The chi subunit of bacterial DNA polymerase III poses a problem of mixed chemistry. The site considered here spans helices, strands and loops, with aliphatic and aromatic side chains lying among arginines, amides and carboxylates. An antibody must cover the nonpolar surface while replacing the hydrogen bonds that nearby polar groups would otherwise make with water.

The target sequence is: MTQVDFYILKEQAKANRYMLACRLVEKIYHQGRRVFIHTVSNEEARHMDRLLWTFRQGSFVPHAQLQDANSAVTPVIIGCGGDAVEESDVLINLTTDVPNFFSRFERVAEVIDKEPELKTAGRERFRFYRDRGYPLNTHEIS

The starting antibody Fv is: VH: QVQLVQSGAEVKKPGASVKVSCKASGYTFTRHGIHWVRQAPGQRPEWMGWILPYDGSSKYSQKFQDRVNLTRDTSASTVFMELINLRFEDTAIYYCIRDDDDDPWGQGTLVTVSS VL: EIVLTQSPLSLPVTLGQPASISCRSSQDVSSFLGGSFLNWFQQRPGQSPRRLIYKASNRDSGVPDRFSGSGSGTDFTLRISRVEAEDIGVYYCMQNPRSQKTFGQGTRLEIK

Folding the sequences together gives this model.
């Protein structure tokens, strides 16, 4: 069954959800796993694409947006509003809803930023997984 | 407190089937997955599969997928493990386990396969 | 698939002396994604397994403080600071890779 991890940015945290996602991607990649990053817009997808190159000097995580990706050789794929049907390892959800394809993935990382409306959406996603019996873990990020 | 109570010991002949029940109490039944493992004499525990009581979805280990079926009855807060085409090597204690950090185990159900 | 390898498989000890049991994972099980936790179980003769340690280092409720767990990544250790007679049994490490429960081979603790 899919295992779900919530990463909750505390009010004092300097990072935003995009920077946190970059840190997660780097750690997951070095564990030898594949990542699909789910975003709501082309603008978000391009921002993540650029940030993954620049967020930390010396980071060399191969990545591409979904339309440019060759899944056979690209371990990190950035999607915009759509499903990457060939991906089933780790999902990072930067959107406000539980995507209908979440259960194909072995692991889901839910990222909750500080803004009140994002916290409210995050609580609804947490209830979704909890009510369905998915394993849940919560991590507070300062 | 959280409790998993299993059905009693069974003696079966080769080729028969067995259905073991696991009744849950002390928590919201649909909010936790249930695993099944077995332990043959002198062996490590061996994972058989899991079920999500919320919708009945399940996954089986490749070793057992052709012979095991997991079901649930949410009105009775009970899961069931059925193992078909029993062999002598299926003699083991079968446990249900709730999926979380507390991992409470059922008391175990001995299934003996003998001719 | 993750394989857990325990060492030693048999551990004779003198009462009151320390004991140490190792568990090695074939893959890094670090919990950054919150998922790959290493547990330790005790199985006394004729009983079902009892959880002692969860998340590598946390003692379960009612577990004596002479039991401790440590380690990260691929290497984990269960320690008993002073072995008592009731500690006889088999000890297993376990983890949940991809929702499966994977067990080590077991370490039989015996009194010399």
């Amino acid at each position: 069954m899919t295992q779900v991890d919530f990463y909750i940015l505390k009010e004092q945290a300097k990072a935003n959800r995009y920077m946190l996602a970059c840190r997660l991607v780097e750690k997951i990649y070095h564990q030898g796993r594949r990542v699909f990053i789910h975003t709501v817009s082309n603008e978000e997808a391009r921002h993540m694409d650029r940030l993954l190159w620049t967020f930390r000097q010396g980071s060399f995580v191969p990545h591409a947006q979904l339309q440019d990706a060759n899944s056979a050789v690209t371990p990190v794929i950035i999607g915009c509003g759509g499903d990457a049907v060939e991906e089933s390892d780790v999902l990072i959800n930067l959107t406000t809803d539980v995507p209908n394809f979440f259960s194909r993935f072995e692991r889901v990382a839910e990222v909750i930023d500080k803004e009140p409306e994002l916290k409210t959406a995050g609580r609804e996603r947490f209830r979704f997984y909890r009510d369905r019996g998915y394993p849940l873990n919560t991590h507070e990020i300062s | 407190q959280v409790q998993l109570v299993q059905s009693g010991a069974e003696v079966k002949k080769p080729g028969a089937s067995v259905k073991v029940s696991c009744k849950a109490s002390g928590y919201t039944f649909t909010r936790h997955g249930i695993h099944w493992v077995r332990q043959a004499p002198g062996q490590r525990p061996e994972w058989m599969g899991w079920i999500l009581p919320y919708d009945g979805s399940s996954k089986y280990s490749q070793k057992f997928q052709d012979r095991v079926n997991l079901t649930r009855d949410t009105s009775a807060s009970t899961v069931f493990m059925e193992l078909i085409n029993l062999r002598f090597e299926d003699t083991a204690i079968y446990y249900c386990i709730r999926d979380d950090d507390d991992d409470p185990w059922g008391q175990g159900t001995l299934v003996t396969v003998s001719s | 698939e993750i394989v857990l390898t325990q060492s030693p498989l048999s551990l004779p000890v003198t009462l009151g002396q320390p004991a140490s049991i190792s568990c090695r994972s074939s893959q890094d099980v670090s919990s950054f994604l919150g998922g790959s936790f290493l547990n330790w179980f005790q199985q006394r003769p004729g009983q079902s397994p009892r959880r002692l340690i969860y998340k590598a280092s946390n003692r379960d409720s009612g577990v004596p403080d002479r039991f401790s767990g440590s380690g990260s990544g691929t290497d984990f250790t269960l320690r008993i600071s002073r072995v008592e007679a009731e500690d006889i049994g088999v000890y297993y490490c376990m983890q949940n890779p991809r929702s499966q429960k994977t067990f080590g081979q077991g370490t039989r603790l015996e009194i010399k």

All structures here are modeled, so every effect on binding is a prediction rather than a measurement. Antibody residues carry H: or L: for the heavy or light chain, target residues have no prefix, and numbering runs sequentially along each chain. Each variant is compared with the reference, the best design up to that point.

The first variant carries H:T30Y in CDR-H1, where the threonine grazes Asp131, Arg132 and Gly133. It ranks lower and is set aside. Tyrosine makes the same marginal contacts, so its ring apparently adds bulk without finding a partner.

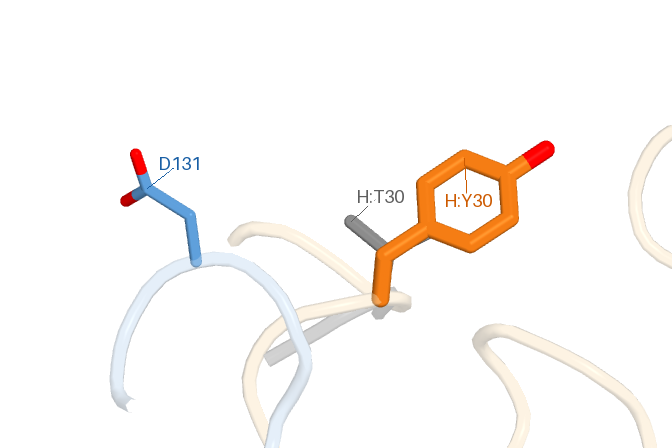
H:T30Y beside Asp131, with the old side chain in gray, the new one in orange and target residues in blue. Dashes in these pictures mark polar contacts in a single prediction; only those that persist from model to model count as bonds in the text.

In CDR-H2, H:S57E replaces a serine that has no lasting contact with the target. Predicted binding is improved, and this variant becomes the reference. H:Glu57 hydrogen-bonds to Tyr134, probably because its longer side chain brings an acceptor within reach of the phenolic hydroxyl.

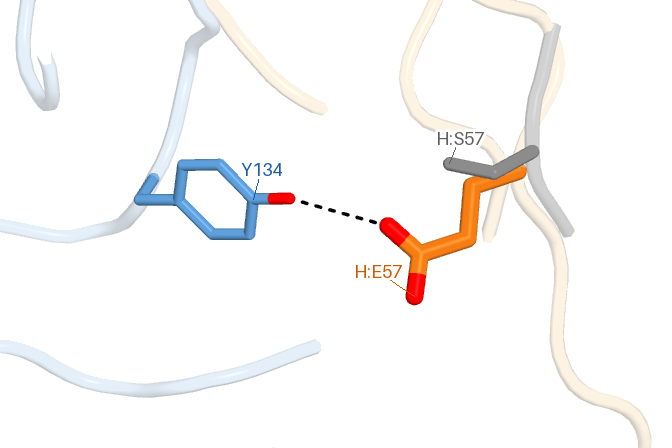
H:S57E and Tyr134 of the target.

The next variant combines L:G35P and L:F37L in CDR-L1 with L:P97Q in CDR-L3. The original glycine and proline make no stable target contact, while the phenylalanine brushes Gln3, Arg107 and Asn137. The result is a better predicted binder, and all three mutations are kept. L:Pro35 rests against His139, and L:Leu37 only skims Arg107. L:Gln97 hydrogen-bonds to Arg33 and, through its backbone, to Gln3 and Arg107. Elsewhere, L:Asp28 and L:Ser30 engage Gln31 and H:Asp99 meets Pro135, while some packing against Tyr7, Glu106 and Arg130 is lost. The gain cannot be assigned to one mutation from this variant alone.

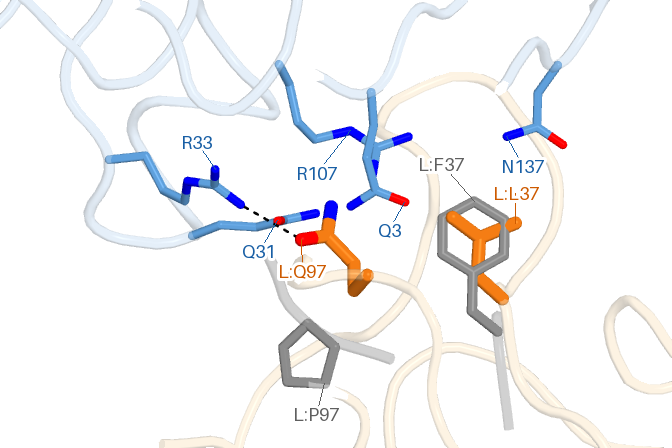
L:P97Q and L:F37L with Gln3, Gln31, Arg33, Arg107 and Asn137.

H:Y54L exchanges a CDR-H2 tyrosine lying against Arg132 for leucine. Predicted binding is essentially unchanged, and the tyrosine stays. Leucine also lies against Arg132, although H:Asp99 loses Pro135. The arginine contact seems not to require an aromatic ring.

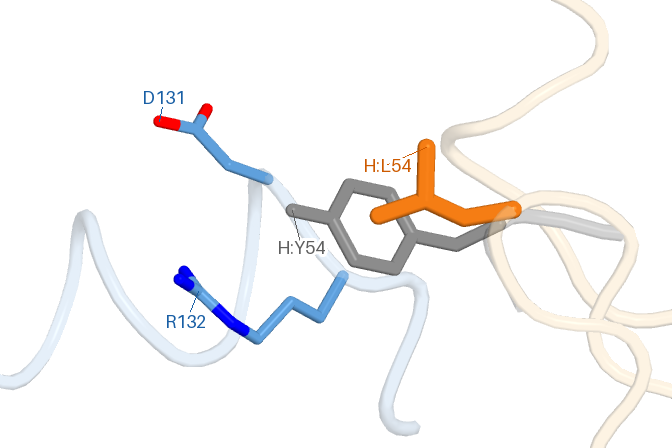
H:Y54L beside Asp131 and Arg132.

L:G34S gives a side chain to a CDR-L1 glycine that lightly touches Tyr7 and His139. This variant ranks far lower and is discarded. Serine retains only the faint His139 contact, and other residues lose packing against Gln31, Asp131 and Pro135. Glycine may permit a backbone conformation or close approach that serine cannot, with consequences across the interface.

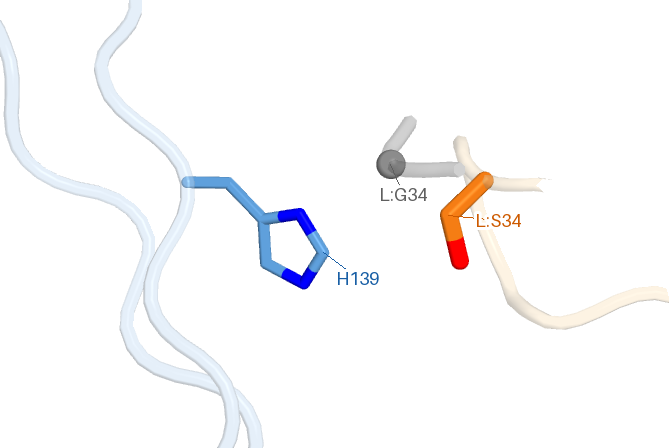
L:G34S near His139.

In CDR-L3, L:R98G removes an arginine that lies against Arg33 despite their shared positive charge. Predicted binding is sharply reduced, so the arginine is retained. The variant cannot be placed reliably on the target, leaving no contacts to interpret. Lost packing and a more flexible loop may outweigh any relief from repulsion.

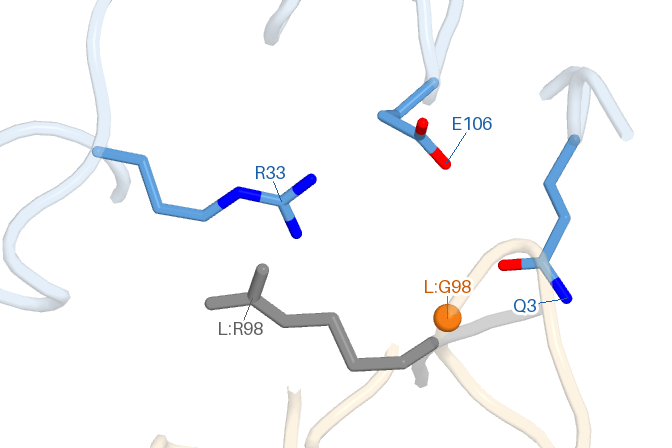
L:R98G with Gln3, Arg33 and Glu106.

Another variant pairs L:L33I with the reversion L:P35G. In the reference, the leucine nestles against Tyr7, Arg23 and Leu24, and the proline against His139. The pair gives a much poorer predicted binder and is dropped. Isoleucine keeps Tyr7 and Leu24 but misses Arg23, and glycine leaves His139. Contacts with Gln31 and Pro135 also disappear, apparently uncompensated by L:Phe32 reaching Tyr7 and L:Arg98 forming a salt bridge with Asp89. Either mutation could be responsible.

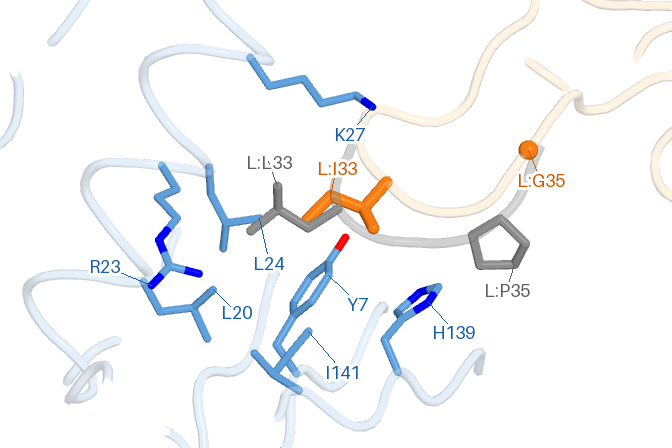
L:L33I and L:P35G among target residues including Tyr7, Arg23, Leu24 and His139.

L:P35G alone takes the proline ring away from His139 while leaving L:Leu33 intact. It ranks far below the reference, and the proline stays. Glycine finds no steady partner, H:Asp99 loses Pro135, and the backbone of L:Gln97 loses Gln3. The reversion thus suffices for a large loss, leaving the effect of L:L33I unresolved. Proline probably both supplies a packing surface and restrains CDR-L1.

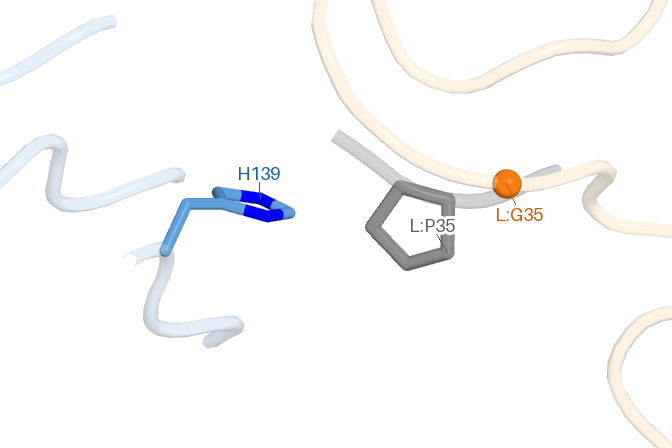
L:P35G beside His139.

H:D102F in CDR-H3 comes together with L:S31A in CDR-L1. The aspartate has no persistent target contact, and the serine hydrogen-bonds to Tyr7 through its backbone. Predicted binding is greatly improved, and both mutations enter the reference. Local contacts do not explain the gain: H:Phe102 has no steady partner either, and L:Ala31 keeps the same backbone bond. Farther away, H:Trp50 meets Tyr134, L:Arg98 forms a salt bridge with Glu106, and L:Ser99 hydrogen-bonds to the Met1 backbone. An indirect adjustment of the loops is plausible, but neither mutation can be credited separately.

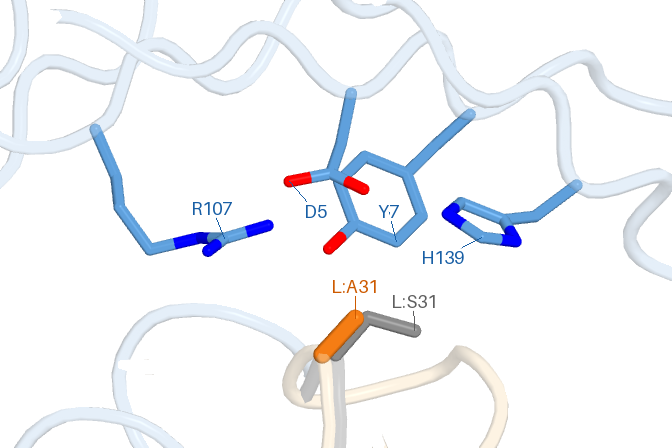
L:S31A with Asp5, Tyr7, Arg107 and His139.

H:G33K, H:E57D and L:D28T alter three loops at once. The CDR-H1 glycine grazes Gly133, the glutamate hydrogen-bonds to Tyr134, and the aspartate both touches and hydrogen-bonds to Gln31. The variant ranks much lower and is not kept. It yields no dependable model of the complex. Lysine might crowd the target near Gly133, and the other mutations might break hydrogen bonds, but these causes cannot be separated.

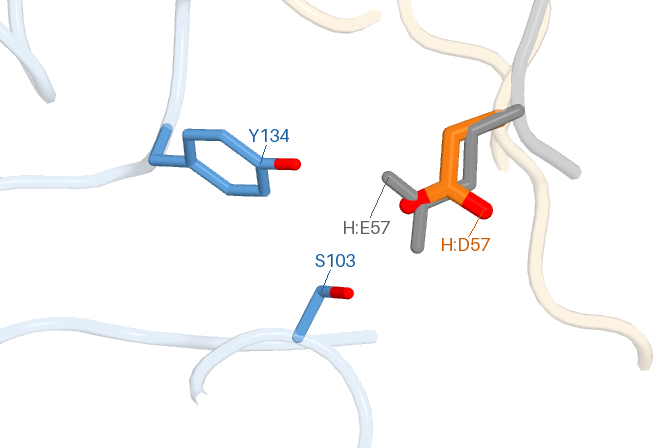
H:E57D near Ser103 and Tyr134, with the variant laid onto the earlier design's pose.

H:L52T puts a small polar residue in CDR-H2 where leucine covers Gly133 and Tyr134. The variant ranks about level with the reference, which keeps its leucine. Threonine hydrogen-bonds to the Arg132 backbone, H:Gly33 and Gly133 form a bond between their backbones, and H:Arg31 meets Arg130. These gains appear to balance the lost nonpolar packing.

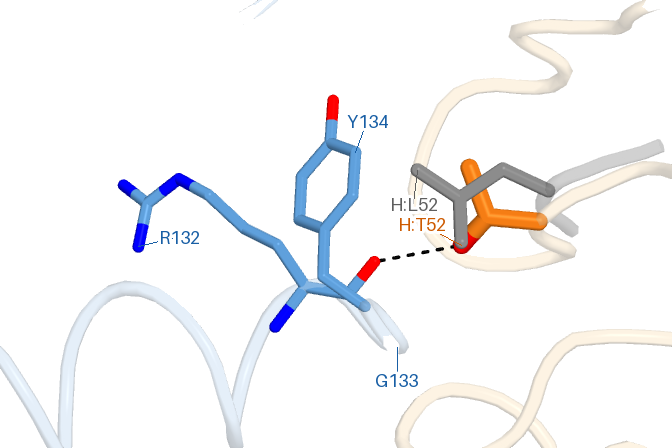
H:L52T with Arg132, Gly133 and Tyr134.

L:A31L is combined with L:S99D in CDR-L3. The alanine backbone bonds to Tyr7, while the serine hydrogen-bonds to the Met1 backbone and holds Glu106 through packing and its own backbone. This is a far poorer predicted binder, and neither mutation is retained. Leucine reaches Asp5, Arg107 and His139, but the Tyr7 bond passes to L:Phe32, suggesting a displaced loop. Aspartate keeps the Glu106 contacts, now with two negative charges close together, and loses the Met1 bond. Crowding, repulsion or both could account for the result.

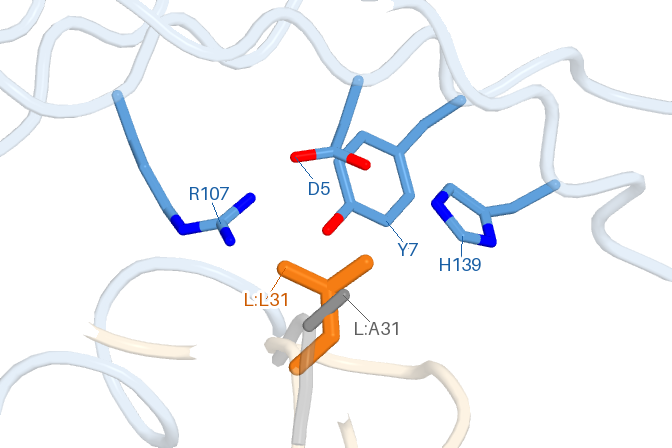
L:A31L among Asp5, Tyr7, Arg107 and His139.

H:Y54F removes only the hydroxyl from the tyrosine resting on Arg132. Predicted binding is about the same, and the reference stands. Phenylalanine contacts both Asp131 and Arg132, while H:Trp50 loses Tyr134. Together with the leucine variant, this suggests that nonpolar bulk is sufficient here.

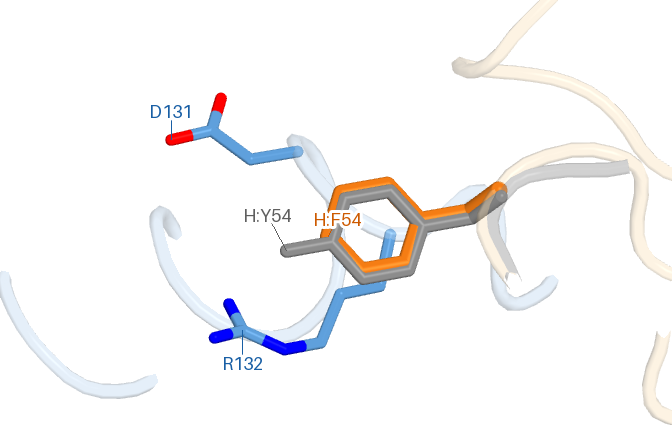
H:Y54F beside Asp131 and Arg132.

L:D28K and L:L37M in CDR-L1 accompany L:K101R in CDR-L3. Beforehand, the aspartate hydrogen-bonds to Gln31, the leucine skims Arg107, and the lysine lies against Met1. Predicted binding is reduced, and the set is rejected. L:Arg101 keeps Met1 and adds a hydrogen bond to Gln3, while L:Met37 remains peripheral. L:Lys28, however, leaves Gln31, L:Phe32 loses Lys27, and L:Gln97 loses Arg33. Reversing a charge beside this basic surface is a plausible cause, though it is not tested alone.

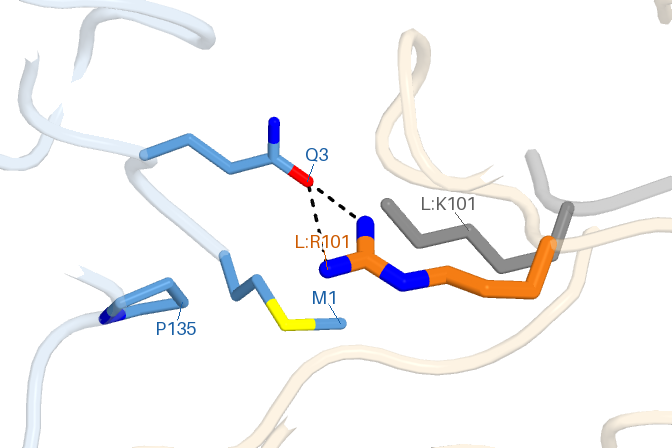
L:K101R with Met1, Gln3 and Pro135.

The best design overall carries H:S57E, H:D102F, L:S31A, L:G35P, L:F37L and L:P97Q. It is a far better predicted binder than the starting Fv, and its interface is modeled with confidence.

Its sequence is: VH: QVQLVQSGAEVKKPGASVKVSCKASGYTFTRHGIHWVRQAPGQRPEWMGWILPYDGESKYSQKFQDRVNLTRDTSASTVFMELINLRFEDTAIYYCIRDDDFDPWGQGTLVTVSS VL: EIVLTQSPLSLPVTLGQPASISCRSSQDVSAFLGPSLLNWFQQRPGQSPRRLIYKASNRDSGVPDRFSGSGSGTDFTLRISRVEAEDIGVYYCMQNQRSQKTFGQGTRLEIK

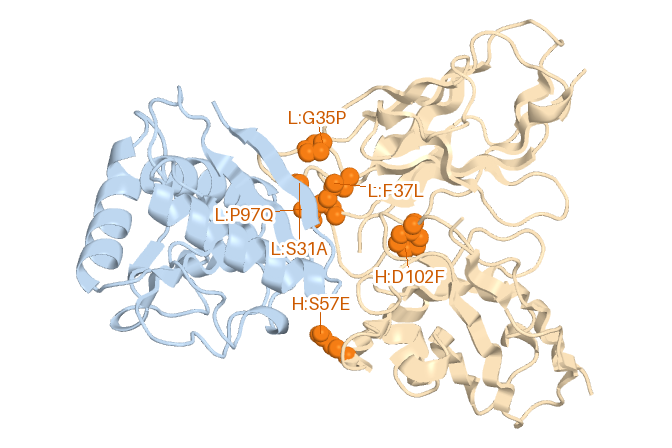
The whole final complex, with the target in pale blue, the binder in pale orange and side chains that differ from the start as orange spheres.

For this target, the predictions favor a CDR-L1 that lays hydrophobic L:Phe32 and L:Leu33 over the surface around Tyr7, Leu24, Lys27 and Ile28, followed by glycine at L:34 and proline at L:35. Polar L:Asp28 and L:Ser30 satisfy Gln31. Alanine at L:31 and phenylalanine at H:102 are favored as a pair. In CDR-L3, the preferred arrangement has L:Gln97 bonding to Arg33, L:Arg98 pairing with Glu106 and neutral L:Ser99 bonding to Met1. On the heavy chain, H:Trp50 covers Met1 and Tyr134, H:Arg31 pairs with Asp131, and glutamate at H:57 supplies an acceptor for Tyr134. There is latitude at H:52, which accepts leucine or threonine, and at H:54, which accepts tyrosine, phenylalanine or leucine.

The predictions argue most clearly against serine at L:34 and glycine at L:35 or L:98, and also against tyrosine at H:30. With less certainty, because the mutations come in combination, they disfavor bulk at L:31 or H:33, an acid at L:99, and replacement of L:Asp28.